# Side-chain recognition between a minibinder and acyl-homoserine-lactone synthase

The target is acyl-homoserine-lactone synthase from Hyphomicrobiales.

Target sequence: MAHVQIINSSNSHLFEDLLEQTYRLRHQVFVEERGWRDLARPDGREIDQFDDEAATYLIAVDGDRVVGGQRLYPSTRPHMMSEVFSHLVQRDLPVGPDIVEVTRYFVAKERRFGRTDCMMLAAVMEYCLDEGISAMTAVVEMWWLPRWQQAGFVTRPLGLPVEIEGQDCLAVEILVREETLARVSRLAGLKGSVLRRTGLATDEAALRLSSRQS

Starting binder sequence: SKSIYELVKELIEELREKLPGIPEEEISEEQREELKEKIEQIEELVDEGEERGELTQEQIEEIKLKILSFMMNTGFNAEERQFALKVLQKLMDL

Folding the sequences together gives this model.
Amino acid sequence: MAHVQIINSSNSHLFEDLLEQTYRLRHQVFVEERGWRDLARPDGREIDQFDDEAATYLIAVDGDRVVGGQRLYPSTRPHMMSEVFSHLVQRDLPVGPDIVEVTRYFVAKERRFGRTDCMMLAAVMEYCLDEGISAMTAVVEMWWLPRWQQAGFVTRPLGLPVEIEGQDCLAVEILVREETLARVSRLAGLKGSVLRRTGLATDEAALRLSSRQS
Amino acid sequence: SKSIYELVKELIEELREKLPGIPEEEISEEQREELKEKIEQIEELVDEGEERGELTQEQIEEIKLKILSFMMNTGFNAEERQFALKVLQKLMDL
Repeated sequence: MAHVQIINSSNSHLFEDLLEQTYRLRHQVFVEERGWRDLARPDGREIDQFDDEAATYLIAVDGDRVVGGQRLYPSTRPHMMSEVFSHLVQRDLPVGPDIVEVTRYFVAKERRFGRTDCMMLAAVMEYCLDEGISAMTAVVEMWWLPRWQQAGFVTRPLGLPVEIEGQDCLAVEILVREETLARVSRLAGLKGSVLRRTGLATDEAALRLSSRQS
Repeated sequence: SKSIYELVKELIEELREKLPGIPEEEISEEQREELKEKIEQIEELVDEGEERGELTQEQIEEIKLKILSFMMNTGFNAEERQFALKVLQKLMDL
């Protein structure tokens, strides 16, 4: 049964296989398919400086196979939009404890433009709502913009389109909304949450156990 | 020089003139109707803003997104693209 696993520094030791699959799929998608050659590595993994302890991954899993993923990163740290894509931003870059950057969105080639995409969009919206995130920033390919608007995503352009590796791209701010979650969930036929928090079950419980060690 | 309302209206007129000339093999009848609706929606937002003397930030963002959507759904030559980007830049400055 397909679901979306939340992976961060606190539970990544339980999901080494999923992360390995993720880095290899990112290489296939971003280097091999989209031609982002500066990301190429000899080991066939796509990993960058933002794959550190502050990253959260939302990984779509079907059985033991990764079928999609995306990375969330705090906007309050140096991040991809501030350090790599600042030339796409022509207004004050949205930054705050309630704003995250979404990067490295991918779906396995055979699963694209279907339920997996909708599940991933619902997952990120639900995650952000649960965490009190009010907005996401992203660099998006413009071909997707009308589809995102139909799904009820409220977006704000942060600059003009710029061609990156043969594709017109746009920096956007995406508002986090319960209405959007409901709409995408309905479109995907989801009966409830797709998020799995295995190994994250109780950050409070982990903190309580830590304080009891003294 | 021209106000943002005049510039957007000028762009709308260009889009309105372009739309009937796009061949059926490039856009479907359904897509043509959607683009027509986008033009009408932009015009309505601009007319409201001009009458009121300002556009809200929400209206500005909506106009920008509709123009971008039109650019992506139709083939713009270099001159058309440059003018659309000029209008978008002016909207960005608001």

All structures and effects on binding described here come from computation, not experiment.

## Candidate 1: Glu61Met

With Glu61Met in place, predicted binding falls below that of the starting design, the initial reference. Glu61, on binder helix 3, rests against target Arg156. The methionine variant cannot be placed reliably, so its contacts offer no explanation. Glu61 stays.

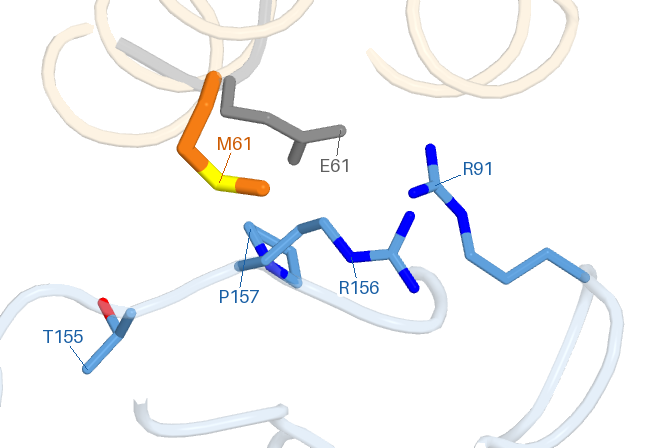
Glu61Met overlaid on the reference pose near target Arg91, Arg156 and Pro157, with the old side chain gray, the new orange and target residues blue. Throughout, dashed lines are the polar contacts of just the one model drawn; the description keeps to bonds found in a majority of the models.

## Candidate 2: Lys64Gln

Per the model, Lys64Gln moves binding upward. On helix 3, lysine holds a positive charge close to target Arg91, whereas neutral glutamine hydrogen-bonds to it, probably replacing repulsion with attraction. Binder Glu61 also gains a salt bridge to target Arg156, and binder Met92 meets target Gln90. This candidate becomes the reference.

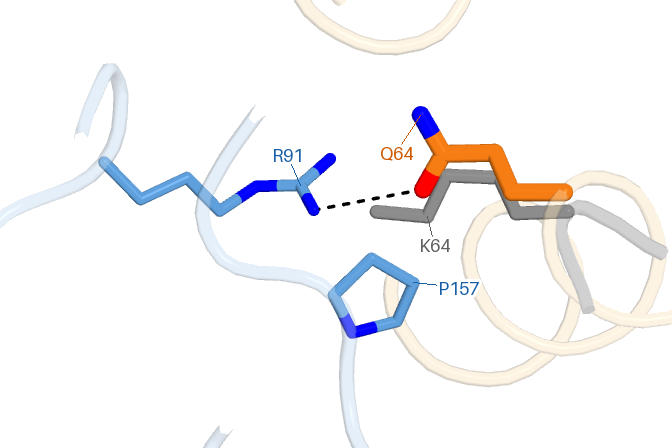
Lys64Gln beside target Arg91 and Pro157.

## Candidate 3: Glu61Gly/Leu68Asp

If Glu61Gly/Leu68Asp is made, the binder is expected to bind far worse. In the reference, Leu68 of helix 3 sits against target Met142, Pro161 and Leu170. Aspartate would bring charge to this nonpolar patch, while glycine removes a salt bridge and may loosen the helix. No dependable pose emerges, and neither edit is kept.

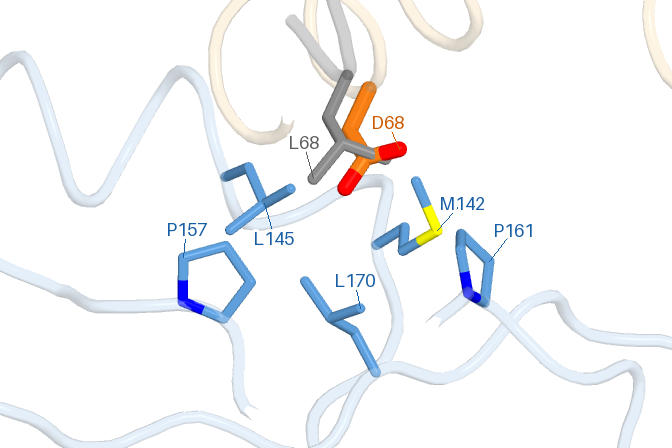
Leu68Asp among target Met142, Pro161 and Leu170.

## Candidate 4: Gln57Asp

If Gln57Asp is introduced, the target is predicted to find the binder an essentially unchanged partner. Gln57 of helix 3 only grazes target Arg91, and aspartate finds no lasting contact, suggesting a peripheral position. The reference stands.

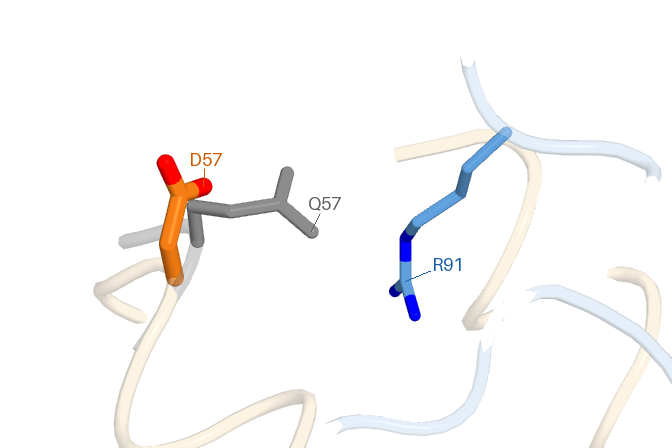
Gln57Asp near target Arg91.

## Candidate 5: Gln57Glu/Leu68Ile/Gln89Lys

For Gln57Glu/Leu68Ile/Gln89Lys, the direction of computed binding is steeply downward. Gln89, on binder helix 4, hydrogen-bonds to target Gln90 and lies against target Leu160. Lysine could disturb that pairing, and isoleucine, branched nearer the backbone, may fit Leu68's site poorly. Without a credible pose, the cause stays unresolved. All three edits are dropped.

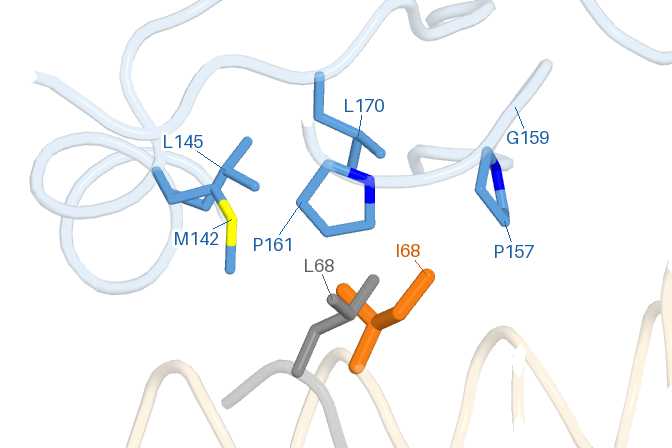
Leu68Ile facing target Met142, Pro157, Pro161 and Leu170.

## Candidate 6: Gln57Glu

With Gln57Glu alone, modelled binding stays about level. Glutamate forms a salt bridge to target Arg156, while binder Met92 loses touch with target Gln90. The bridge may add little because binder Glu61 already pairs with that arginine. Gln57 is retained.

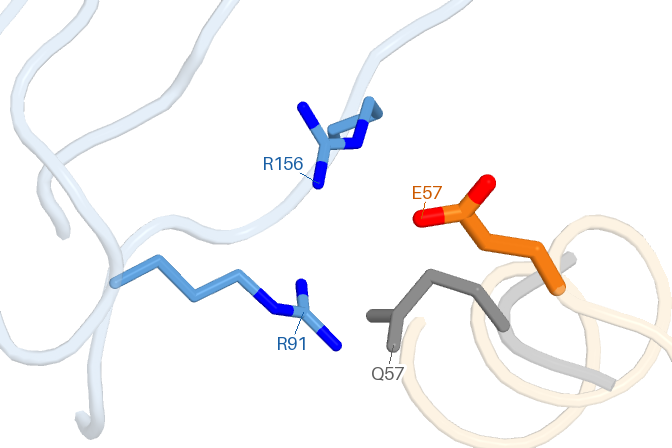
Gln57Glu with target Arg91 and Arg156.

## Candidate 7: Ile60Met/Glu61Asp/Leu68Val

In the model, binding moves downward after Ile60Met/Glu61Asp/Leu68Val. Binder position 60 loses its faint contact with target Arg91, and Asp61 bridges to that arginine instead of target Arg156. Val68 keeps target Met142 and Pro161 but no longer reaches Leu170. An underfilled patch is plausible, despite new packing by binder Gln64 and Leu88, but no edit is isolated. The reference holds.

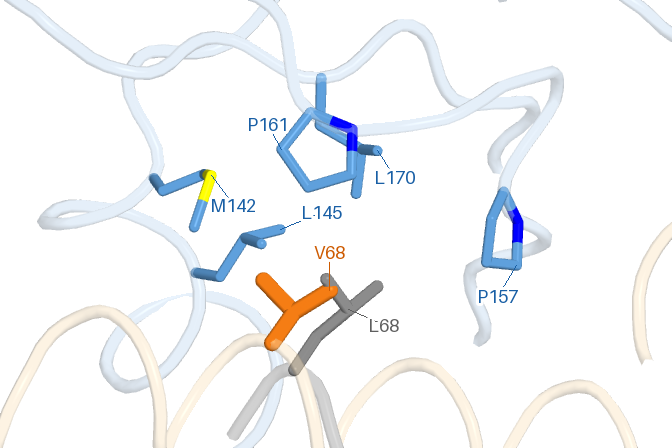
Leu68Val with target Met142, Pro161 and Leu170.

## Candidate 8: Glu61Lys/Leu68Gly

If Glu61Lys/Leu68Gly is made, far worse binding is predicted. Lysine would set a like charge beside target Arg156, and glycine strips away the side chain covering the nonpolar patch. Either could explain why the binder finds no settled position. Both are discarded.

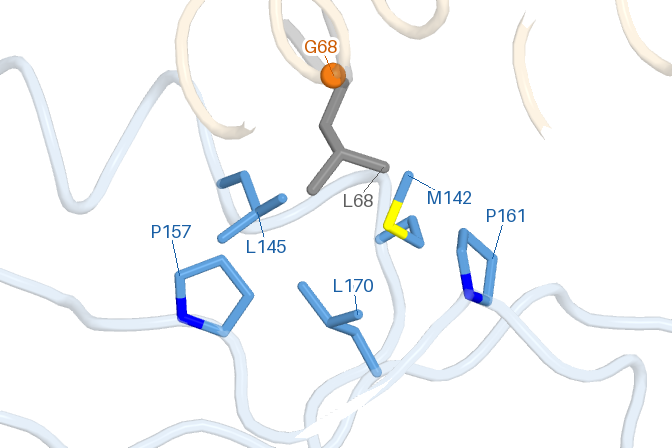
Leu68Gly overlaid on the reference pose near target Met142, Pro161 and Leu170.

## Candidate 9: Glu61Trp

With Glu61Trp built in, the binder is expected to be much the same partner. Tryptophan forfeits the salt bridge but still lies along target Arg156 and Pro157 and extends to Leu175, while binder Met92 parts from target Gln90. Broader packing may offset the lost charge. The edit is not adopted.

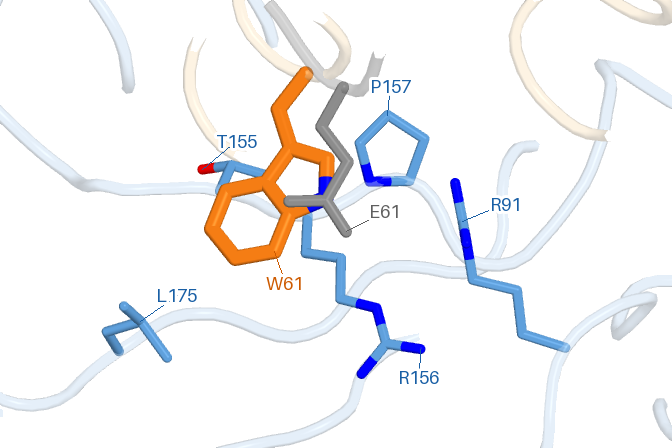
Glu61Trp alongside target Arg156, Pro157 and Leu175.

## Candidate 10: Met72Val

For Met72Val, predicted binding points upward. On helix 3, methionine touches Met142 and Trp143 of a target helix; valine keeps Met142 and exchanges Trp143 for Pro146. A compact nonpolar group may fit this surface better and lose less freedom on binding. This candidate becomes the reference.

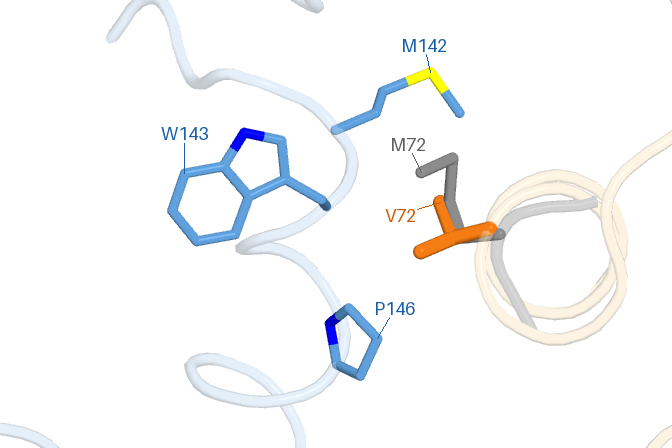
Met72Val beside target Met142, Trp143 and Pro146.

## Candidate 11: Leu68Tyr/Asn73Met/Leu85Ile

With Leu68Tyr/Asn73Met/Leu85Ile in place, computed binding is roughly level. Tyr68 covers leucine's patch except for target Leu145 and hydrogen-bonds to the backbone of target Gly159. Met73 settles on target Pro146, and Ile85 of helix 4 preserves contact with target Pro161. An aromatic ring thus seems tolerable at position 68 in this company. The reference is unchanged.

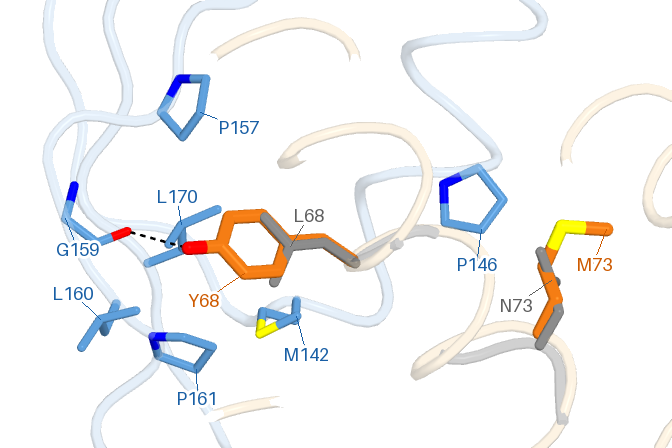
Leu68Tyr and Asn73Met with target Met142, Pro146, Gly159 and Pro161.

## Candidate 12: Gln57Glu/Leu65Gln/Ser69Leu

Per the model, Gln57Glu/Leu65Gln/Ser69Leu shifts binding neither clearly up nor down. Along helix 3, Glu57 has no stable partner, and Gln65 trades glancing contacts for a hydrogen bond to target Thr155. Leu69 covers target Leu145, Pro146 and Gln149, where serine only brushes Gln149. The cost of stripping water from Gln65 might cancel these additions. None is carried forward here.

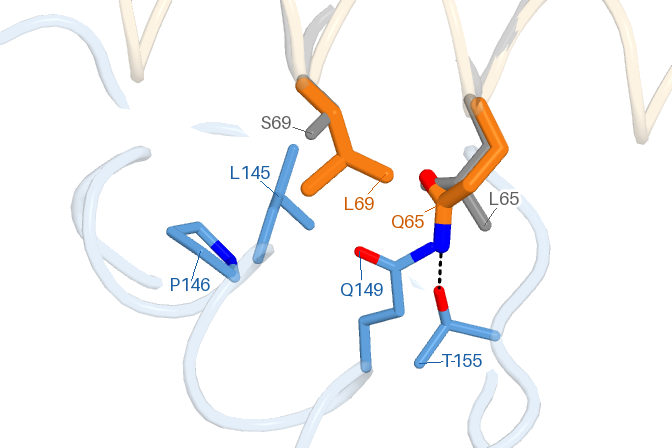
Leu65Gln and Ser69Leu facing target Leu145, Pro146, Gln149 and Thr155.

## Candidate 13: Glu61Asp/Ser69Leu

If Glu61Asp/Ser69Leu is made, the binder is predicted to bind better. Leu69 again spans target Leu145, Pro146 and Gln149. The shorter Asp61 stays against target Arg156 but gives up the salt bridge and target Pro157. Added nonpolar burial is a reasonable explanation, although neither edit is tested alone. Both enter the reference.

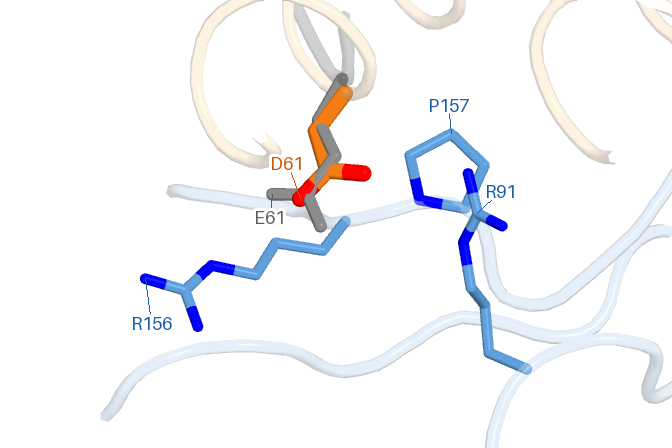
Glu61Asp near target Arg91, Arg156 and Pro157.

## Candidate 14: Asp61Ser

If Asp61Ser is introduced, the target is expected to find an equivalent partner. Serine leans on target Arg156 as aspartate does, suggesting that negative charge is dispensable here. Asp61 remains.

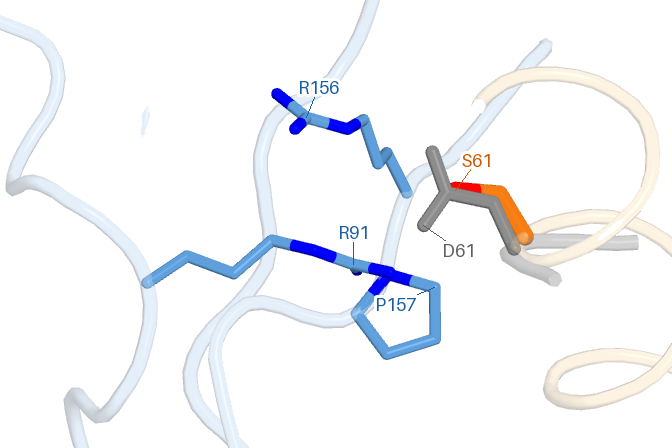
Asp61Ser beside target Arg91, Arg156 and Pro157.

## Candidate 15: Asp61Gly/Leu88Val/Met92Leu

For Asp61Gly/Leu88Val/Met92Leu, modelled binding turns sharply downward. Gly61 scarcely reaches the target strand around Arg156. On helix 4, Val88 and Leu92 both meet target Leu160, but position 92 loses target Gln90, Leu158 and a backbone hydrogen bond to Arg91. These losses and glycine's flexibility may each contribute. The edits are set aside.

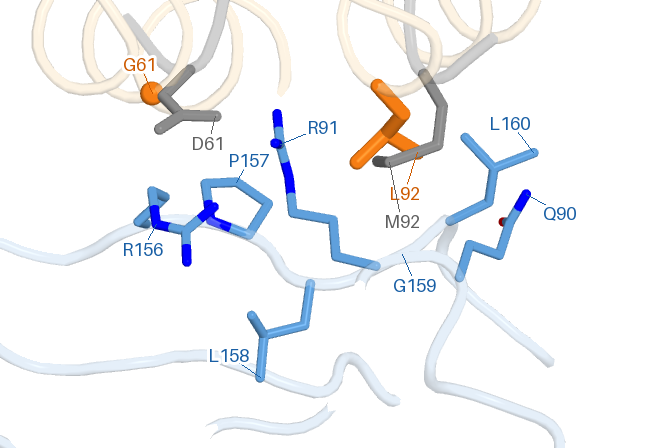
Met92Leu and Asp61Gly with target Gln90, Arg91, Arg156 and Leu160.

## Candidate 16: Asp61Ala/Leu65Met/Met92Leu

With Asp61Ala/Leu65Met/Met92Leu in place, predicted binding holds about steady. Ala61 retains target Arg156, Met65 engages target Leu145, Thr155 and Pro157, and binder Gln64 also meets that proline. Leu92 behaves as in the previous candidate, so it is either tolerated or compensated here. The reference stands.

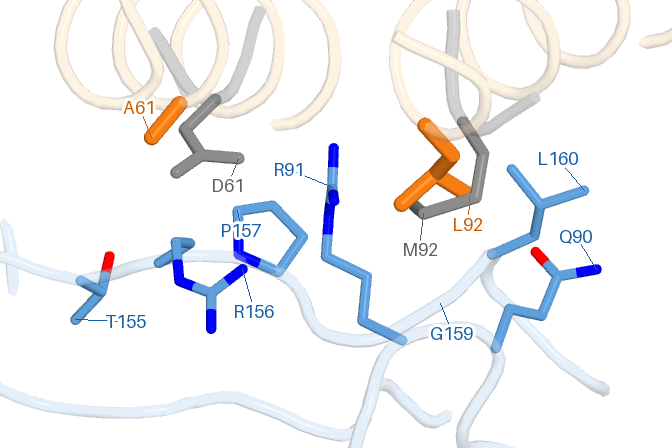
Met92Leu and Asp61Ala near target Gln90, Arg91, Arg156 and Leu160.

## Candidate 17: Gln57Glu/Leu68Val/Leu69Trp

In the model, Gln57Glu/Leu68Val/Leu69Trp moves binding downward. Val68 retains only target Met142, and bulky Trp69 only target Pro146. Thinner central packing seems to outweigh a salt bridge from Glu57 to target Arg156 and new contacts by binder Asp61 and Leu88. No edit is kept.

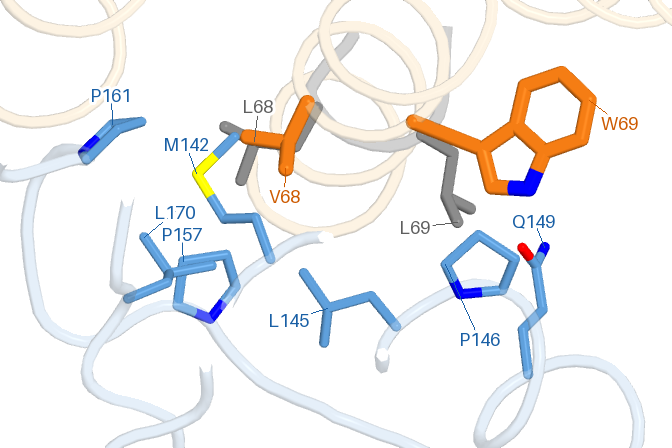
Leu68Val and Leu69Trp facing target Met142, Leu145, Pro146 and Leu170.

## Candidate 18: Lys38Ile/Leu65Met/Asn73Gln

If Lys38Ile/Leu65Met/Asn73Gln is made, better binding is predicted. Where leucine only skims the surface, Met65 lies across target Leu145, Thr155, Arg156 and Pro157. Gln73 closes on target Pro146, and binder Gln64 on target Pro157, while Ile38 of helix 2 makes no persistent contact. Fuller packing along helix 3 probably helps, though the edits cannot be separated. All three are kept.

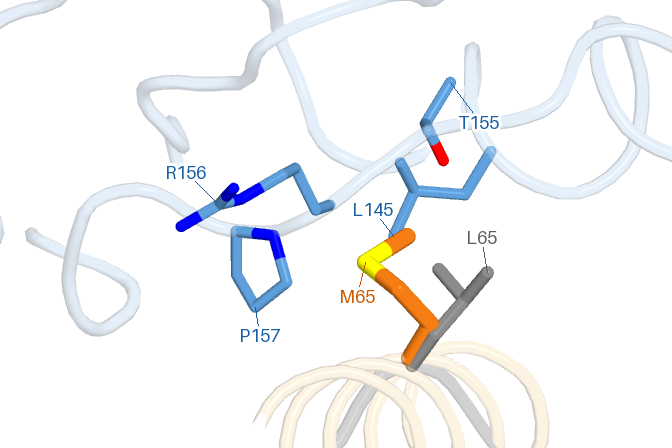
Leu65Met against target Leu145, Thr155, Arg156 and Pro157.

## What the target wants from a binder

Candidate 18 is the best design overall, with predicted binding far better than the start. It carries Lys38Ile/Glu61Asp/Lys64Gln/Leu65Met/Ser69Leu/Met72Val/Asn73Gln.

Final binder sequence: SKSIYELVKELIEELREKLPGIPEEEISEEQREELKEIIEQIEELVDEGEERGELTQEQIDEIQMKILLFMVQTGFNAEERQFALKVLQKLMDL

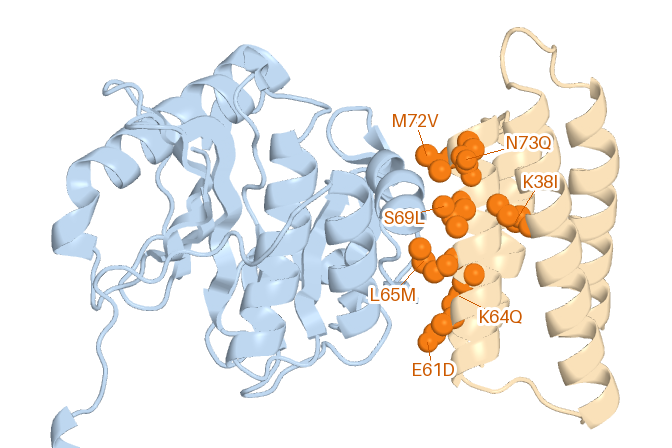
The final complex, with the target pale blue, the binder pale orange and side chains that differ from the start as orange spheres.

The predictions favor a nonpolar face on binder helix 3: flexible methionine at 65, leucines at 68 and 69, and compact valine at 72, bordered by glutamine at 73. This face covers target Met142, Leu145, Pro146, Pro157, Pro161 and Leu170. Near target Arg91, they favor neutral glutamine over lysine at 64. Only the gains at 64 and 72 rest on single edits.

On helix 4, the favored design keeps Arg81 paired with target Asp168, Leu85 on target Pro161, Gln89 hydrogen-bonded to target Gln90, and Met92 against the target's loops. Binder position 61 accepts varied side chains, though methionine fares worse, and an acid at 57 brings no predicted gain.

The predictions argue against small, charged or β-branched residues at 68, glycine or lysine at 61, and lysine at 89, although each appears only alongside other edits. Overall, they favor well-fitted nonpolar packing and relief of like charges over additional salt bridges.